Researcher: The target is a carboxypeptidase family protein from Chromatiaceae, possibly just one domain of it: MPTDGQSSQIKTDGGIRYVSGGVGESERSELNALSSQFNLHLMFATQGSGESFSAMRVNILDGRHGSVLTAVSQGPWFYAQLPPGDYSVEVIPSGERGEDQIQRKAVHLDGANPSKLDFYWKR

The starting binder is a nanobody, numbered sequentially along its chain: QVQLQESGGGLVQAGGSLRLSCAASGTTVSTNTSGWYRQAPGKERELVASITIAGITRYADSVKGRFTISRDNAKNTVYLQMNSLKPEDTAVYYCAVWVFLGAGTTNPDKYWGQGTQVTVSS

Backbone model:
């Protein structure tokens, strides 16, 4: 059984720290409190009539298309701490037709400020 | 101009195997997500398998454990190995590639091959 009040957990994979969440106000407060620890902030939003979270397959690649991080989002927000450099962020919704909705955005990360990437889909 | 050429379809008995190939030109499979779809008569086209540029694969539940997507970057070709074929696998199989045509492009253009028929007899 989960403990009382689930919290967003920071994970580490290949030396890269990341966290995802933001389902509901409690998780948004948790991620806001953590946001300064991460230099890459991703937000996923779906436009449409119903509001439901769909998991996103997140793939972060370096400049040589080498995989740096592969993870599945746990909410509409995804934070990662990456070394400075140039990256491509590829996001594929997990649903039946997710590959048809793949998006990719480039980002440059430095040590000064976090970078934010927003991904939007039509319903 | 992007072109996708499927091959390897045909008639096979249930329990048999086929390997489909999709040779790409005008784009590279190593820098784009690729997939295989199928369409049986009277049905909608459905995703069978996909492979991302990081090599992460996904399969339809109906083919898990029987089909394997792979690619050969040197030959610019995507494969679908189909084992333990069933009559329900009978369909036209299509290769698809989602191509990002510029460094600043967020949404790809999707390209299709012409399709290759797979017929599985009982």
């Amino acid at each position: 059984m989960p403990t009382d009040g689930q919290s967003s957990q920071i994970k580490t994979d290949g030396g890269i720290r990341y966290v995802s969440g933001g389902v509901g106000e409690s998780e948004r407060s948790e991620l806001n409190a953590l946001s300064s620890q991460f230099n890459l902030h991703l937000m996923f939003a779906t436009q449409g009539s119903g509001e439901s979270f769909s998991a996103m397959r997140v793939n972060i690649l370096d400049g040589r298309h080498g995989s740096v991080l592969t993870a599945v989002s746990q909410g509409p927000w995804f934070y990662a701490q990456l070394p400075p450099g140039d990256y491509s962020v590829e996001v594929i919704p997990s649903g039946e037709r997710g590959e048809d909705q793949i998006q990719r955005k480039a980002v440059h990360l430095d040590g000064a400020n976090p970078s934010k990437l927003d991904f939007y889909w039509k319903r | 101009q992007v072109q996708l050429q499927e091959s390897g379809g045909g008639l096979v008995q249930a329990g048999g195997s086929l390997r489909l190939s999709c040779a790409a030109s005008g784009t590279t499979v190593s820098t784009n997500t690729s997939g295989w779809y199928r369409q049986a008569p009277g049905k909608e086209r459905e995703l069978v398998a996909s492979i991302t540029i990081a090599g992460i694969t996904r399969y339809a539940d109906s083919v898990k454990g029987r089909f394997t997507i792979s690619r050969d970057n040197a030959k610019n070709t995507v494969y679908l190995q189909m084992n333990s074929l069933k009559p329900e696998d009978t369909a036209v199989y299509y290769c698809a590639v989602w191509v990002f045509l510029g460094a600043g492009t967020t949404n790809p253009d999707k390209y299709w091959g012409q399709g290759t028929q797979v017929t599985v007899s009982s």

Modeller: Structures and outcomes alike are computed rather than measured, so every change in binding is a prediction.

Researcher: In the first round, does T106->R in the binder's CDR3 leave binding intact?

Modeller: No, it is predicted to impair binding severely. T106 lies against the target's Q103 and K105, and its backbone hydrogen-bonds to that of the target's R104. With arginine, no reliable binding arrangement emerges. A long, positive side chain may fit poorly beside this positively charged stretch of strand. The starting design remains the running best.

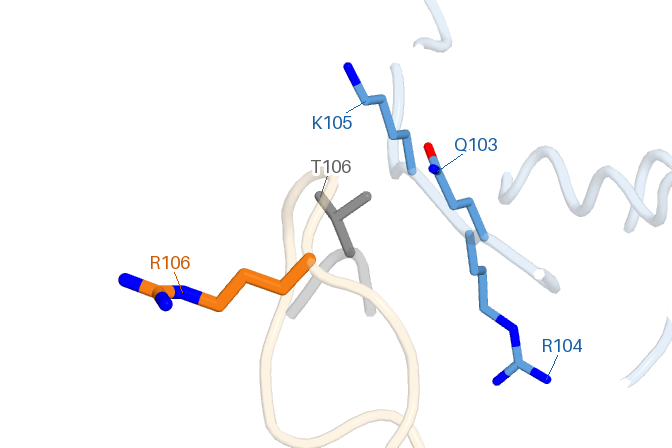
T106->R laid onto the earlier design's pose near target Q103, R104 and K105, with the old side chain gray, the new one orange and target residues blue. Dashes in these pictures mark polar contacts in a single prediction; the text follows the consensus of the predictions, so the two can differ.

Researcher: Would F100->H, also in CDR3, hurt the binder's grip?

Modeller: Yes, predicted binding weakens greatly. F100 rests against the target's I102, Q103 and R104, while the histidine variant cannot be placed with confidence. Histidine keeps a ring but is smaller and more polar, so it probably covers that surface less well.

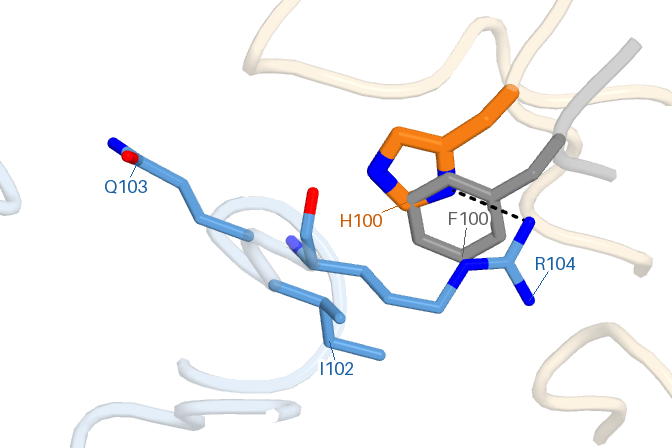
F100->H with target I102, Q103 and R104.

Researcher: True or false: with F100->S, the binder no longer binds as well as the running best.

Modeller: True, it is predicted to bind far less well. Serine removes the ring that covers the target's I102 to R104, and the pose becomes uncertain. Like histidine, it suggests this position needs a large nonpolar surface.

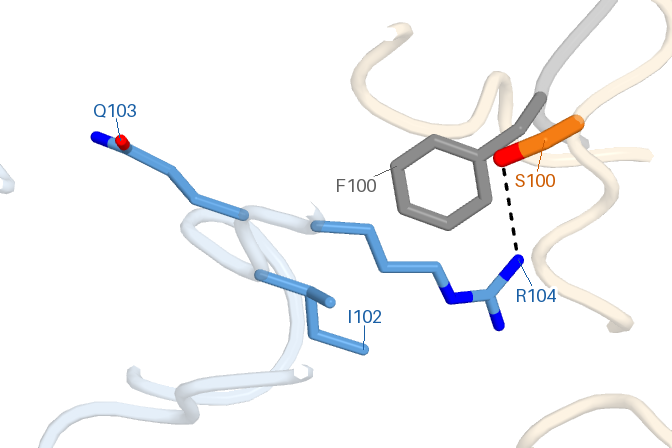
F100->S with target I102, Q103 and R104.

Researcher: What is the net effect of S50->R in CDR2?

Modeller: A large predicted loss. The small S50 touches the target's E99 and hydrogen-bonds to it. Arginine might seem a natural partner for glutamate, but it yields no dependable complex. There may simply be too little room.

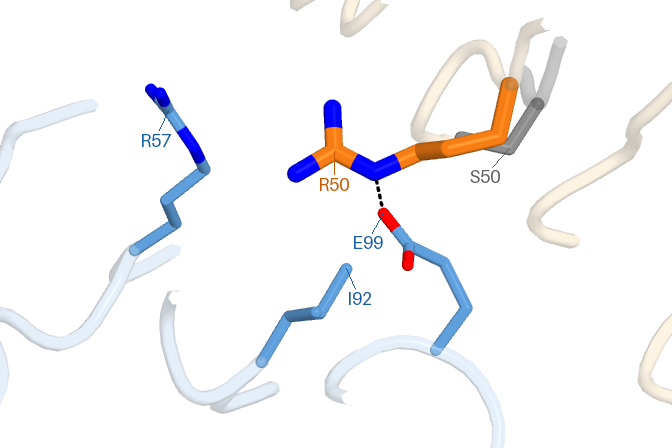
S50->R with target R57, I92 and E99.

Researcher: Were the binder to carry A54->I in CDR2, how would it fare?

Modeller: Likely worse than the running best. A54 only grazes the target's N59, L61 and S67, whereas isoleucine presses against them all. The added contact doesn't explain the loss, though a bulky group among partly polar neighbours could cost more than it gains.

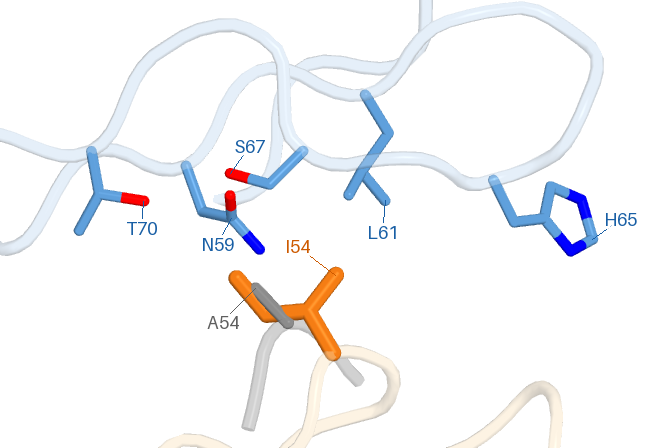
A54->I with target N59, L61, H65, S67 and T70.

Researcher: Does binding survive R58->S in CDR2?

Modeller: No, the prediction is a severe loss. R58 forms a salt bridge with the target's E99, hydrogen-bonds to the backbone of its G95 and lies against its R57. Serine relieves the like-charge pairing with R57 but leaves no trustworthy pose, presumably because it lacks arginine's reach and charge.

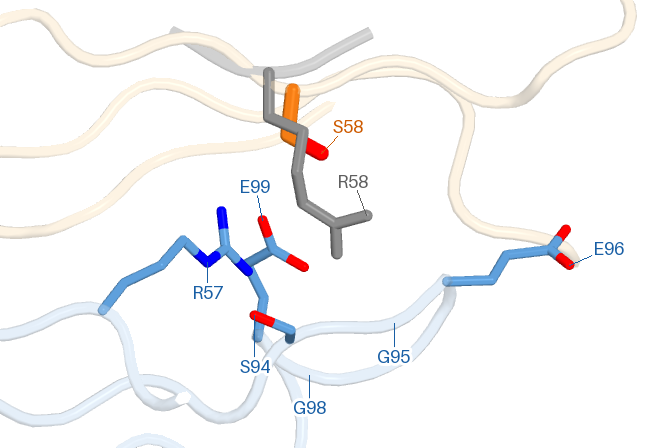
R58->S with target R57, G95, E96 and E99.

Researcher: Would T31->V in CDR1 loosen the binder's hold?

Modeller: Yes, it is expected to weaken binding sharply. T31 sits against the target's H65 and makes a backbone hydrogen bond to its R104. Valine has nearly the same shape, yet its placement is unresolved. The missing hydroxyl may matter, though the contacts don't show how.

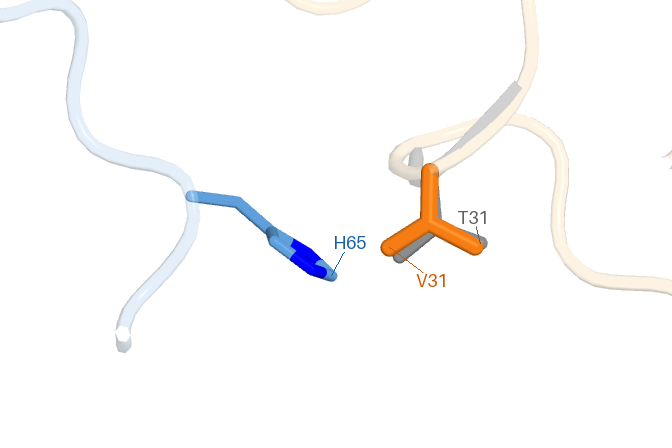
T31->V laid onto the earlier design's pose, with target H65.

Researcher: True or false: S50->Y leaves the binder less able to bind than the running best.

Modeller: True, and by a wide margin in the prediction. Tyrosine keeps a hydroxyl but carries it on a long ring, ill placed to copy serine's hydrogen bond to the target's E99. No convincing complex forms. Together with arginine, this points to a tight space.

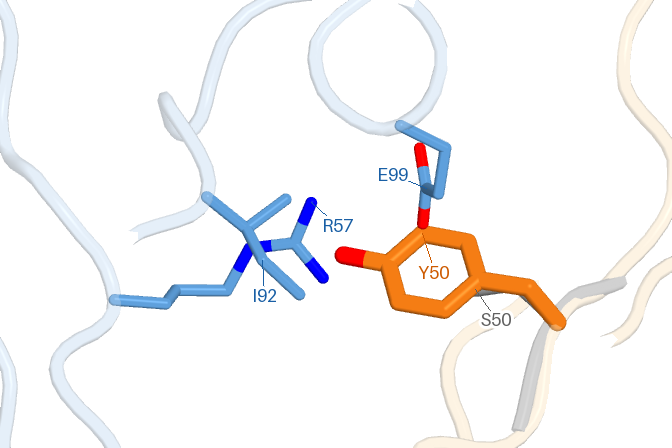
S50->Y laid onto the earlier design's pose, with target R57, I92 and E99.

Researcher: What does R58->K do to binding overall?

Modeller: It brings a large predicted loss, with no settled pose. Lysine keeps the positive charge, so charge alone seems insufficient. Arginine's broad, flat tip can engage the target's E99 and G95 backbone together, which lysine's single amino group may not manage.

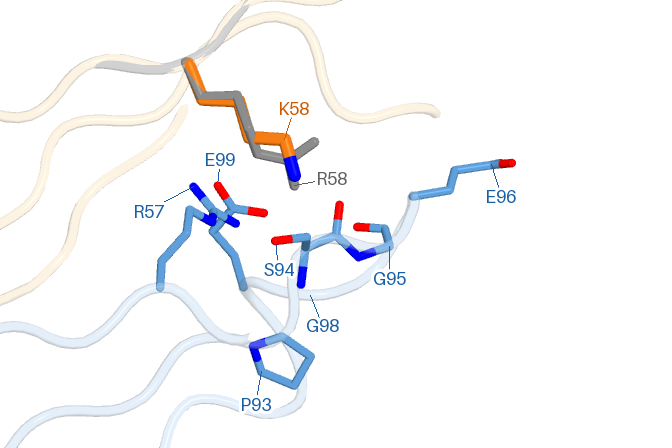
R58->K laid onto the earlier design's pose, with target R57, G95, E96 and E99.

Researcher: How would the binder fare with N107->R in CDR3?

Modeller: Likely better than the running best. N107 only brushes the target's I102 and Q103. Arginine lies along Q103 and reaches the backbone of the target's Y120 with a hydrogen bond, while the binder's T106 gives up its own contact with Q103. The longer reach plausibly accounts for the gain. This variant becomes the running best.

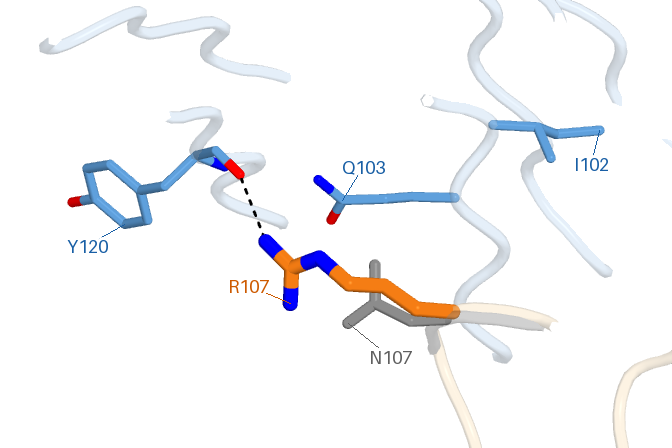
N107->R with target I102, Q103 and Y120.

Researcher: On that design, does T31->I leave binding intact?

Modeller: No, predicted binding drops steeply. In place of threonine's contact with the target's H65 and backbone bond to R104, there is no reliable arrangement to inspect. Isoleucine and valine both keep threonine's branching and lose its hydroxyl, which suggests that polarity matters here.

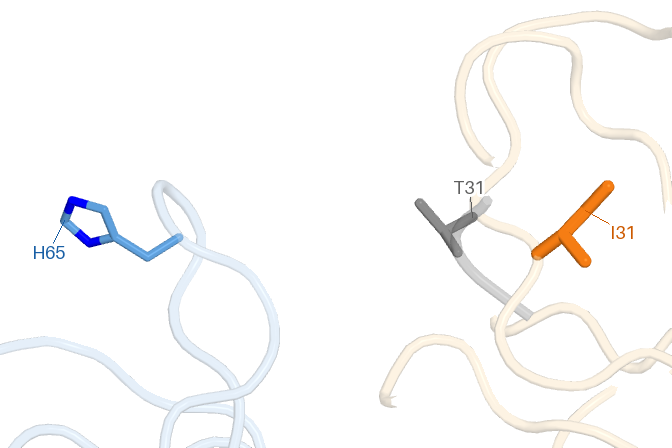
T31->I with target H65.

Researcher: Would I53->T in CDR2 hurt the binder's grip?

Modeller: No, it is predicted to improve it. I53 leans on the target's L61 and H65. Threonine lets go of H65, keeps L61 and adds hydrogen bonds to the target's E90 and R104, while the binder's A54 settles against N59. This spot has charged groups beside a nonpolar one, which seems to suit a residue with both a hydroxyl and a methyl. The running best now carries N107->R and I53->T.

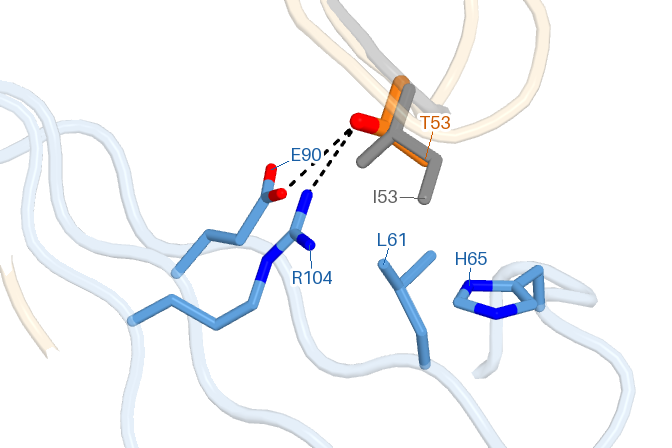
I53->T with target L61, H65, E90 and R104.

Researcher: True or false: with T105->I in CDR3, the binder falls behind the running best.

Modeller: False; it is predicted to bind about as well. Threonine and isoleucine alike only skim the target's R104, so this side chain probably contributes little. The running best keeps T105.

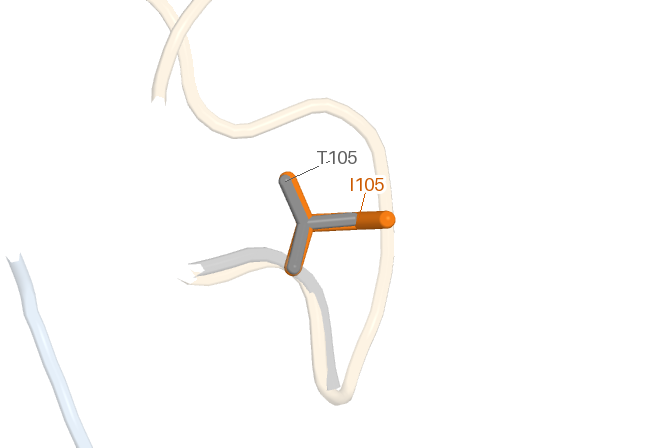
T105->I, with no target residue close enough to be drawn.

Researcher: What is the net effect of N32->D in CDR1?

Modeller: A net loss in predicted binding. N32 makes only glancing contact with the target's R104, and so does aspartate, with no salt bridge to reward the new charge. The contacts leave the loss unexplained.

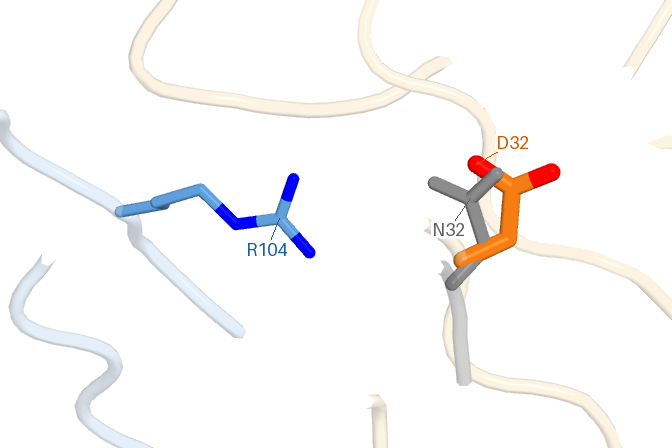
N32->D with target R104.

Researcher: Were the binder to carry R58->Q, how would it compare?

Modeller: Likely worse than the running best. Here R58 hydrogen-bonds to the backbone of the target's G95 and E96 and forms the salt bridge with E99. Glutamine loses all of these and just rests against the target's R57. As with serine and lysine, arginine's combination of charge and hydrogen bonding seems hard to replace. The drop is milder than theirs, but it comes on a different running best.

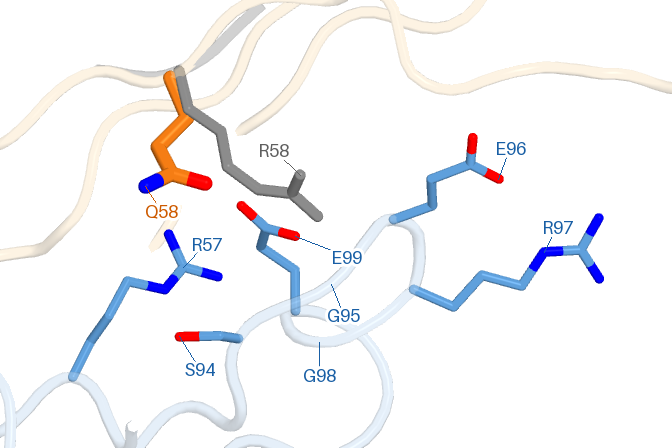
R58->Q with target R57, G95, E96 and E99.

Researcher: Does F100->V leave binding intact?

Modeller: No, it is predicted to impair binding badly. Valine still touches the target's I102 and R104, as phenylalanine does, but its neighbours shift. The binder's T106 loses its backbone bond to R104 and its contact with K105, and R107 comes away from Q103. New contacts from the binder's T33 to I102 and P108 to D100 don't compensate. Taken with histidine and serine, this suggests the position needs both size and nonpolar character, perhaps to brace CDR3.

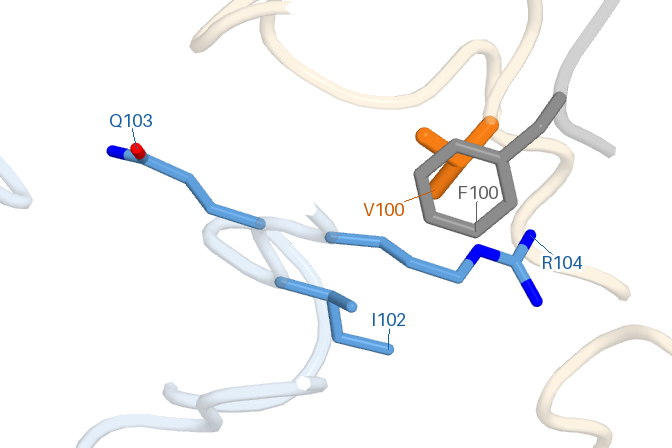
F100->V with target I102, Q103 and R104.

Researcher: Would P108->Q in CDR3 weaken the binder's hold?

Modeller: Yes, greatly, by the prediction. P108 sits against the target's I102, and glutamine trades that for a hydrogen bond to the backbone of its D100. The binder's T33 gains contact with I102 and T106 with Q103, but T106 loses its backbone bond to R104, and R107 loses both Q103 and Y120. Proline's rigidity probably holds the loop in shape.

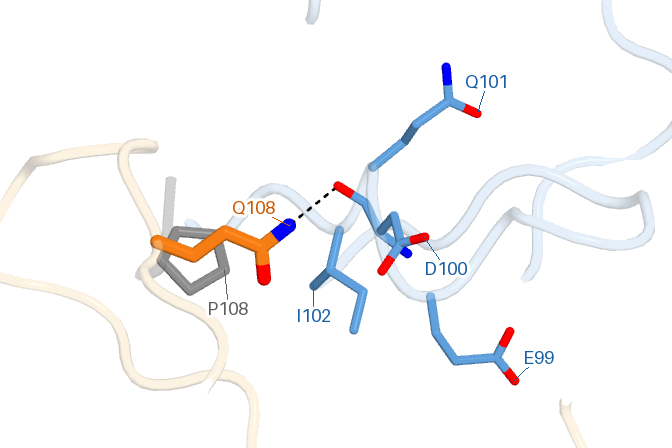
P108->Q with target E99, D100, Q101 and I102.

Researcher: Which design is best overall?

Modeller: The one carrying I53->T and N107->R, which has a confidently modelled interface and is predicted to bind far better than the start: QVQLQESGGGLVQAGGSLRLSCAASGTTVSTNTSGWYRQAPGKERELVASITTAGITRYADSVKGRFTISRDNAKNTVYLQMNSLKPEDTAVYYCAVWVFLGAGTTRPDKYWGQGTQVTVSS

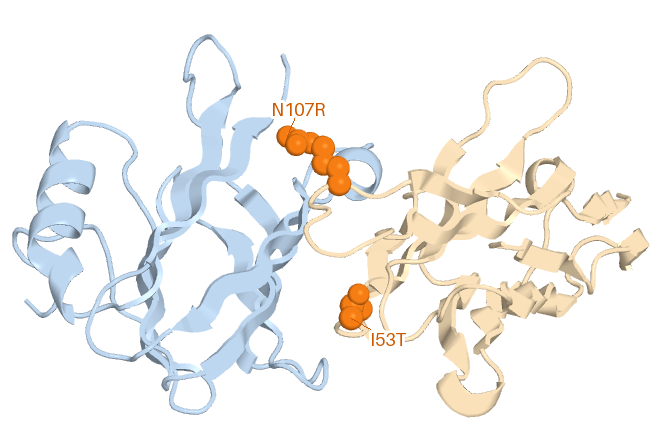
The whole final complex, with the target pale blue, the binder pale orange and the side chains that differ from the start as orange spheres.

Researcher: What does this target want from a binder?

Modeller: The predictions favor a CDR3 fitted closely along the target's I102 to K105. That means a large nonpolar ring at binder position 100, proline at 108 against I102, threonine at 106 with its backbone paired to R104, and arginine at 107 reaching Y120.

At the target's acidic E99 and D100, they favor a small hydrogen-bonding residue at binder position 50 and arginine specifically at 58. The binder's W98 and K110 also engage this patch, though neither is varied here. Threonine suits position 31, beside the target's H65, and position 53, where it touches L61 and bonds to E90 and R104.

They argue against bulk at binder positions 50 and 54, arginine at 106, nonpolar replacements at 31, aspartate at 32, smaller side chains at 100 and giving up proline at 108. Position 105 tolerates isoleucine without benefit. Both predicted gains add hydrogen bonds while leaving the backbone pairing with the target's R104 in place.